Interviewer: The target is a response regulatory domain-containing protein from Actinomycetes, possibly just one domain of it: MSASVLIVEDDVQIARALLVNLRARGYRTLHAATGVQCLQLAADEHPDVVLLDLGLPDLEGGEVIDGIRGWSTMPIIVVSARHDSHSKVDALDRGADDFVTKPFAMDELLARLRAALRRALPDPRHAVVETSDGRLRVIPQGIVRRFQSQPRAD

The starting design is an 89-residue minibinder: MPFAGIDIENMDEEELREALMDLADAWFQGQIMFGPEDSDEILELLEKALDEKNTKEEMEEIWRQILERMEENRGDPSFKKFLELLERQ

Computed backbone of the complex, before any changes:
Amino acid sequence: MSASVLIVEDDVQIARALLVNLRARGYRTLHAATGVQCLQLAADEHPDVVLLDLGLPDLEGGEVIDGIRGWSTMPIIVVSARHDSHSKVDALDRGADDFVTKPFAMDELLARLRAALRRALPDPRHAVVETSDGRLRVIPQGIVRRFQSQPRAD
Amino acid sequence: MPFAGIDIENMDEEELREALMDLADAWFQGQIMFGPEDSDEILELLEKALDEKNTKEEMEEIWRQILERMEENRGDPSFKKFLELLERQ
């Protein structure tokens, strides 16, 4: 029904401000103050997107990303005060879908959430396929894959 | 008695919800840009007020509590930054 957001933030004041703002816009929210709690809630509740602050008290943010990616492709947006390109590259290489630097406007975060939720659907990458009559069609990549290969007998 | 443009008795439910979003946005900006500000109590009241199960009367009562706590904190320097954010928009 409404999309759910797991907010992973150890500063309770910031976490609550995020919760209030997201709920005002119709999101359901969950909160984890630690990386371990994040991993548990992600597995138990299956949120539609994770907002992950790297400054957690118990686990490095990369460890949290790895832990989720071991079993899920759910969107992960990293939120961090770190500005350097190494932090961004490391998070994205480990499987984060987006990276946001503090401070940020709520409108920016909301736009990135919407984009991440759109990307969580089957990859809408289009393929151009020429049919036998010479027409070009734009189709989702998942359909192209079936068109080009035989279904497995599983 | 309006506070930062809020006039509970002359606003319909939609207007009160929009004002809650503006207040929440301003509070969030204050937390992110200027450092910690006072009190989980205001955030708890905002969360309660945004519950879509509330009647208009319940939302109005929560708003009165929000405004009371904002007035109690009016002299706090960090709360002044929050009020400035509200008044900009």

How does it sit?

Designer: It has no reliably predicted placement on the target. All structures and binding effects here are inferred by computation, not observed.

Interviewer: Take the swap E47N in the binder's second helix, where the glutamate has no known contacts. How should this mutant rank against the start?

Designer: Below it, by prediction. It finds no settled position either, so contacts cannot explain the drop. We keep the start.

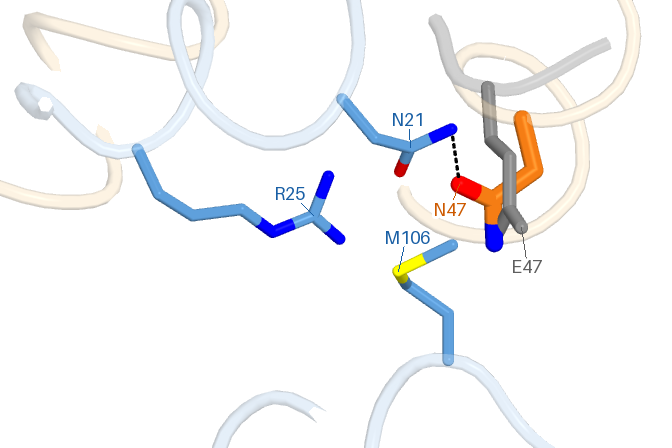
E47N near target N21, R25 and M106, with the old binder laid onto the new pose, the old side chain gray, the new one orange and target residues blue. The close-ups each come from a single predicted structure, whose polar contacts are dashed; the discussion ignores those that don't recur across predictions.

Interviewer: I32M changes another residue without assigned contacts, in the first helix. Is predicted binding less or more avid?

Designer: Far more avid. The binder now docks, with M32 against target K102, P103 and F104. Methionine's long, flexible side chain probably follows that loop better than branched isoleucine can. This becomes the current lead.

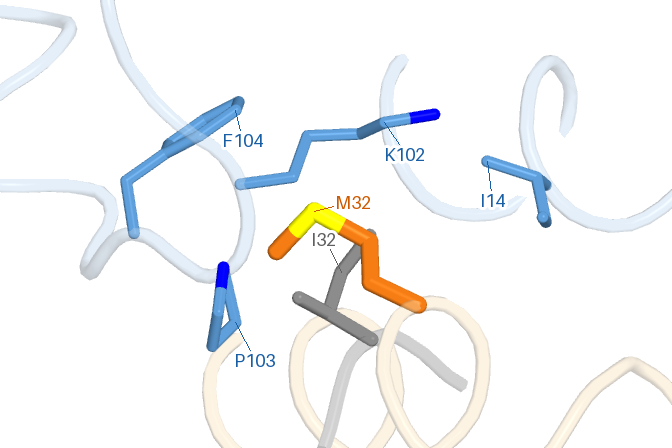
I32M with target I14, K102, P103 and F104.

Interviewer: M32N replaces that methionine, alongside E37I in the binder's loop, where E37 makes a backbone hydrogen bond to target Q13. Would the pair be a step backward?

Designer: Yes, predicted binding worsens. N32 only grazes target I14 and K102, and I37 has no lasting contact. Binder Q29 trades its packing on target F104 and A105 for a bond to the F104 backbone, and binder D25 loses its bond to the target M106 backbone. Short, polar asparagine seems a poor filler here, but either swap could be responsible.

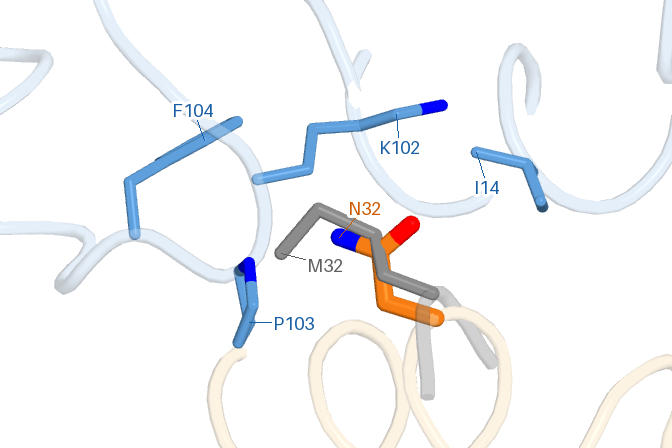
M32N with target I14, K102, P103 and F104.

Interviewer: At the same two positions, how should M32L with E37R rank against the current lead?

Designer: About level in the predictions, so the lead stays. L32 leaves the target's loop for I14, while R37 keeps the backbone bond to target Q13. Binder Q29 and D25 shift just as in the previous mutant.

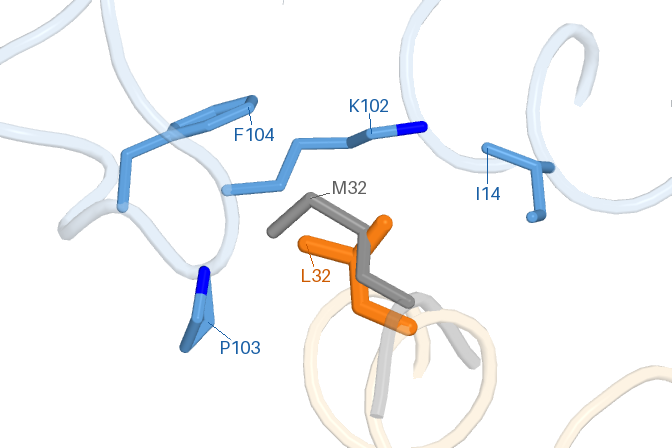
M32L, from the double mutant, with target I14, K102, P103 and F104.

Interviewer: And M32L alone, again replacing the methionine on target K102 to F104: less or more avid?

Designer: Far less avid, as modelled, with no dependable docking. Being hydrophobic is evidently not enough at this position. E37R seems to compensate in the double mutant, though the contacts don't show how.

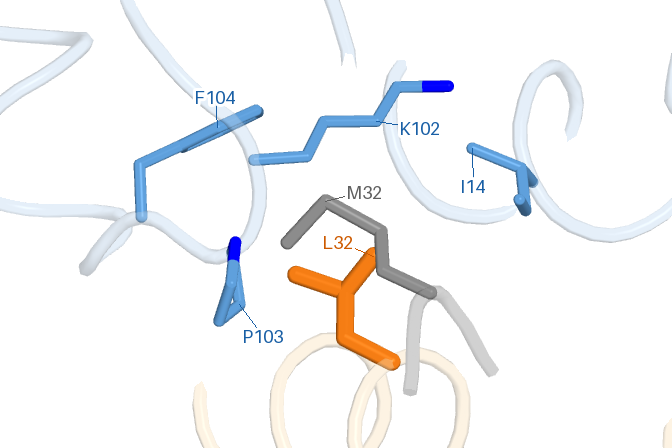
M32L alone with target I14, K102, P103 and F104.

Interviewer: Binder L46, in the second helix, brushes target V20, and loop residue E52 has no regular partner. Would L46R with E52N be a step backward?

Designer: Yes, a large predicted one, and the placement becomes uncertain. Lost contacts hardly account for that. A charge at 46 might disturb the binder's own packing, but the swaps aren't separated.

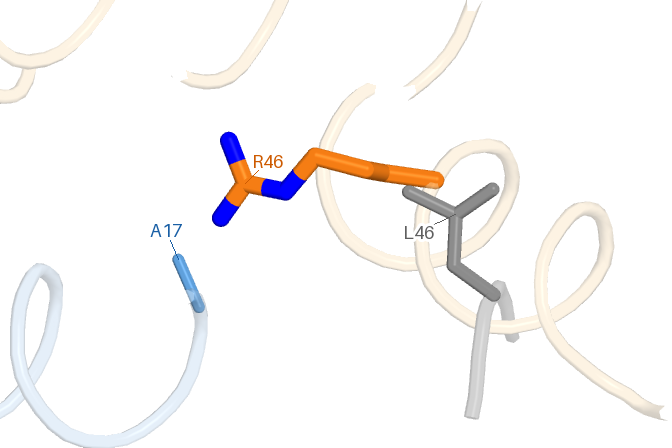
L46R with target A17.

Interviewer: Binder M33, in the first helix, rests on target P103. Where should M33E rank?

Designer: Far below the current lead, by computation, and without a clear pose. Proline's ring offers a nonpolar surface, which probably suits methionine much better than a carboxylate that prefers water.

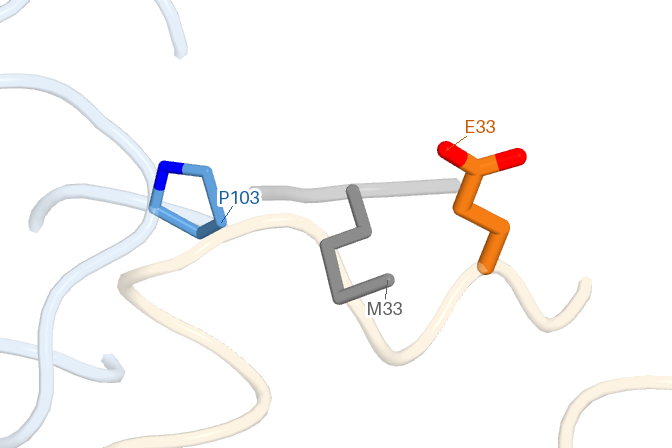
M33E with target P103, the mutant laid onto the earlier design's pose.

Interviewer: S39 in the binder's loop skims target Q13, and L43 in its second helix lies on target R16 and A17. Does S39L with L43F bind less or more avidly?

Designer: Much less avidly, the predictions say. L39 has no stable contact and F43 scarcely reaches target R16. Binder W27 gains target R16, A17 and V20, while binder Q29 comes off F104 and A105. The added bulk may reseat the binder, though I can't blame one swap.

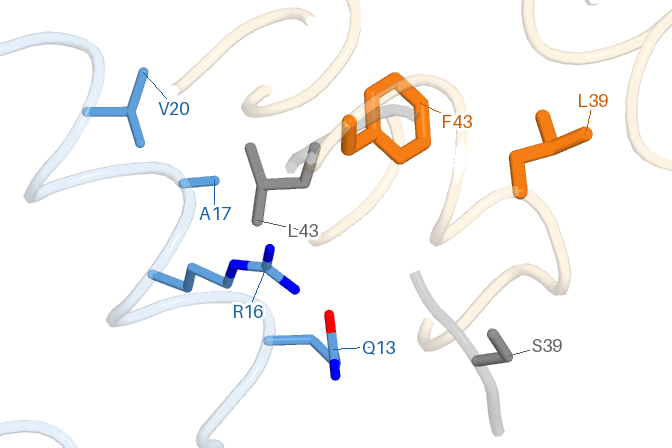
L43F and S39L with target Q13, R16, A17 and V20.

Interviewer: In the first helix, binder F28 covers target A17, L18, F104 and M106, while Q31 lightly meets target Q13, I14 and A17. Would F28L with Q31L be a step backward?

Designer: No, a predicted step forward, and both are carried on. L28 keeps all those partners except F104, and L31 nestles against target Q13 and I14. Binder S39 and D40 gain backbone hydrogen bonds to Q13. The two leucines may let the helix settle more snugly, but neither earns the credit alone.

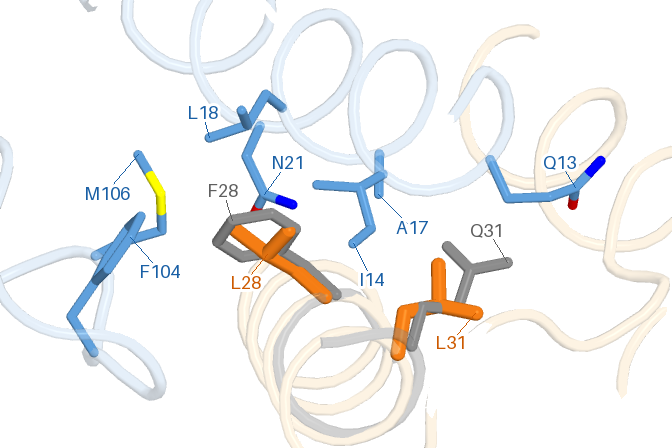
F28L and Q31L with target Q13, I14, A17, L18, N21, F104 and M106.

Interviewer: Binder E44, in the second helix, is just within reach of target R16. How should E44D rank?

Designer: Level with the current lead, as computed, so it isn't adopted here. D44 does form a salt bridge with R16, but exposed charge pairs often add little because water competes for both partners.

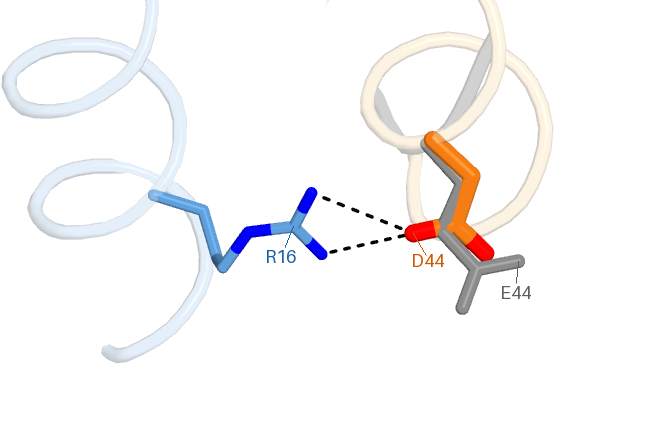
E44D with target R16.

Interviewer: The binder's loop residue E37 now only brushes target Q13. Is E37M less or more avid?

Designer: About equally avid in the model, leaving the lead unchanged. M37 makes a backbone bond to Q13 and binder L43 gains target V20, but binder S39 and D40 lose their backbone bonds to Q13. The changes plausibly cancel.

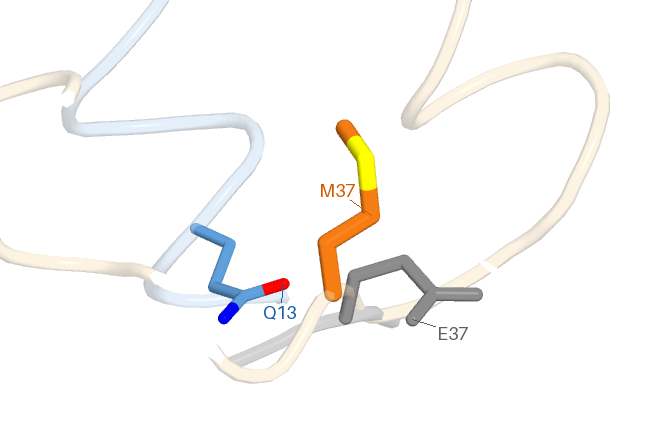
E37M with target Q13.

Interviewer: Now combine E44D, at that faint contact with target R16, and L50F, where the second-helix leucine sits on target A24. A step backward?

Designer: No, predicted binding improves, and both enter the current lead. F50 spans target V20 and A24, and D44 pairs with R16. Binder D40 exchanges its backbone bond to target Q13 for a salt bridge with R16, while binder M21 gains target A24 and M32 gains I14. Since E44D alone is neutral, the broader phenylalanine is the likelier cause, perhaps helped by the aspartate.

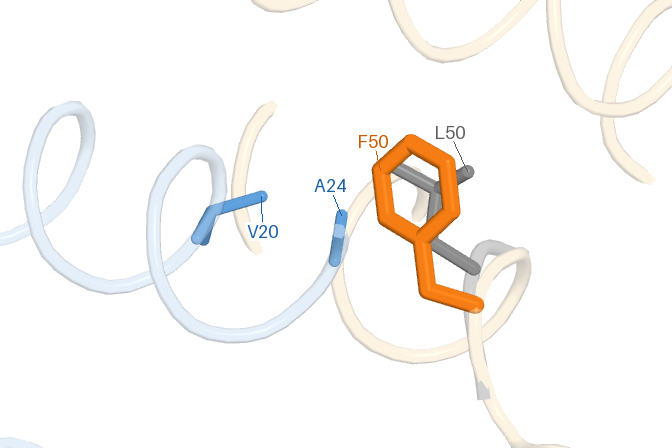
L50F with target V20 and A24.

Interviewer: F50M replaces that ring on target V20 and A24. How should it rank?

Designer: Below the current lead, by prediction. M50 holds only A24, and binder R17 loses its hydrogen bond to that residue's backbone. Like leucine, methionine seems to lack the breadth to cover both target residues.

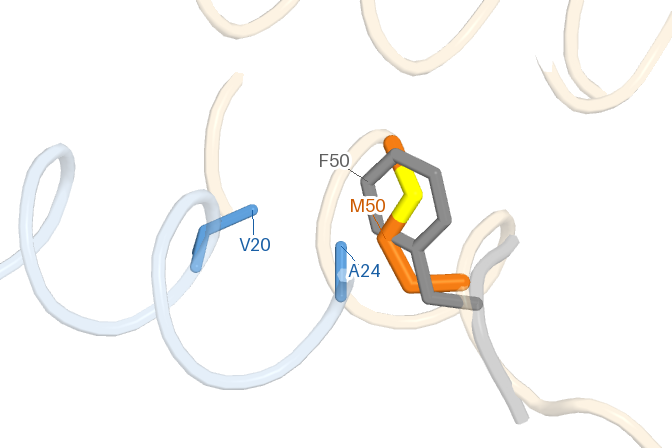
F50M with target V20 and A24.

Interviewer: Binder Q29, in the first helix, lies along target F104 and A105. Less or more avid with Q29E?

Designer: Less avid, as modelled. E29 makes only glancing contact with target P103 and F104. The shape is nearly unchanged, so the likely problem is a charge beside a nonpolar patch.

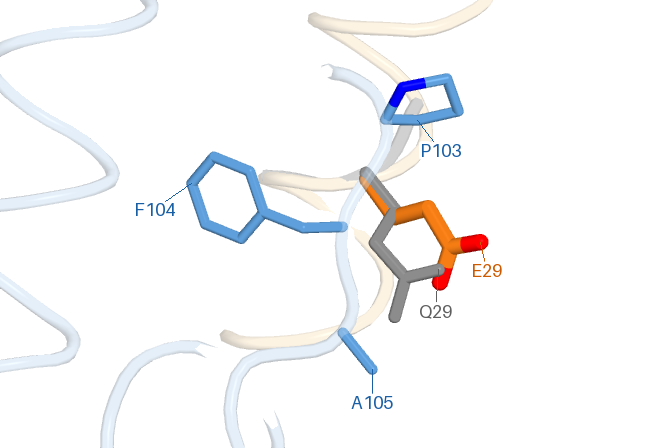
Q29E with target P103, F104 and A105.

Interviewer: Binder L31 leans on target Q13 and I14, and loop residue D38 grazes Q13. Would L31R with D38A be a step backward?

Designer: Yes, computed binding worsens. R31 keeps both partners and adds a salt bridge to target D11, while A38 has no steady contact. Binder W27, L28 and L43 gain packing on target A17, I14 and Q13, respectively. However, binder M21 leaves target A24, L28 leaves M106, and S39 loses its bond to Q13. Those losses may outweigh the gains, with either swap the cause.

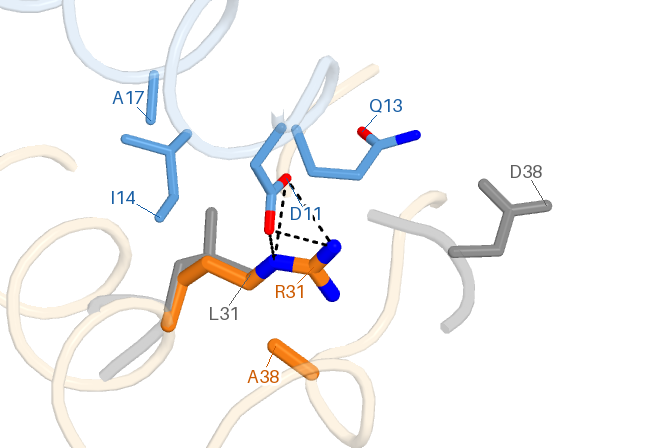
L31R and D38A with target D11, Q13, I14 and A17.

Interviewer: Binder S39 makes that backbone bond to target Q13, and L46 brushes target V20. Where should S39A with L46F rank?

Designer: Far below the current lead in the predictions. A39 rests on Q13 without the bond, and F46 still hardly meets V20. Binder L31 loses target Q13 and I14, and binder E47 loses a salt bridge to target R23. Either a reshaped loop or a crowded helix could displace the binder.

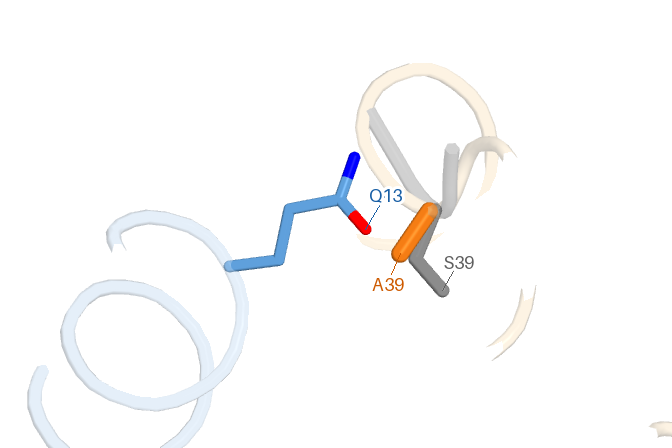
S39A with target Q13.

Interviewer: Which design is best overall?

Designer: The one carrying F28L, Q31L, I32M, E44D and L50F, with a confidently modelled interface and far better predicted binding than the start: MPFAGIDIENMDEEELREALMDLADAWLQGLMMFGPEDSDEILDLLEKAFDEKNTKEEMEEIWRQILERMEENRGDPSFKKFLELLERQ

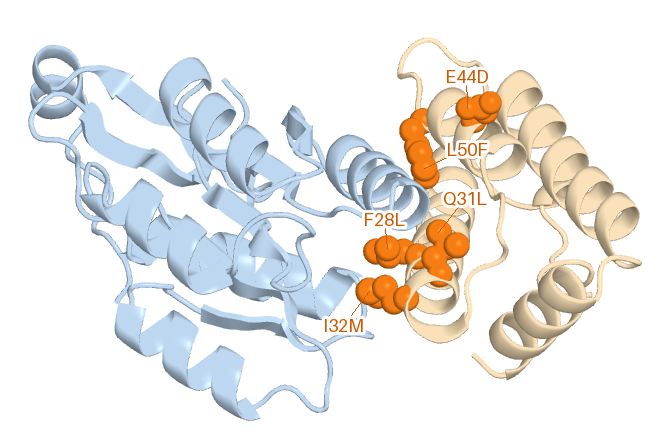
The final complex, with the target pale blue, the binder pale orange and the side chains that differ from the start as orange spheres.

Interviewer: What does this target want from a binder?

Designer: The predictions favor well-fitted nonpolar side chains along the first helix. That means methionines at 32 and 33 against the target's K102 to F104 loop, and leucines at 28 and 31 against target Q13, I14, A17, L18 and M106. Neutral Q29 suits target F104 and A105. In the second helix, they favor leucine at 43 on target R16 and A17, and an aromatic ring at 50 across target V20 and A24.

Polar contacts complete the modelled interface. Binder D40, D44 and E47 pair with target R16, and E47 also with R23. Binder S39 bonds to target Q13, D25 to N21 and M106, and R17 to A24.

The predictions argue against acids at 29 or 33, leucine as a lone swap at 32, and removing the acid at 47 or the ring at 50. Paired swaps that enlarge 43 or 46 also fare badly, and an extra salt bridge alone does not ensure better predicted binding.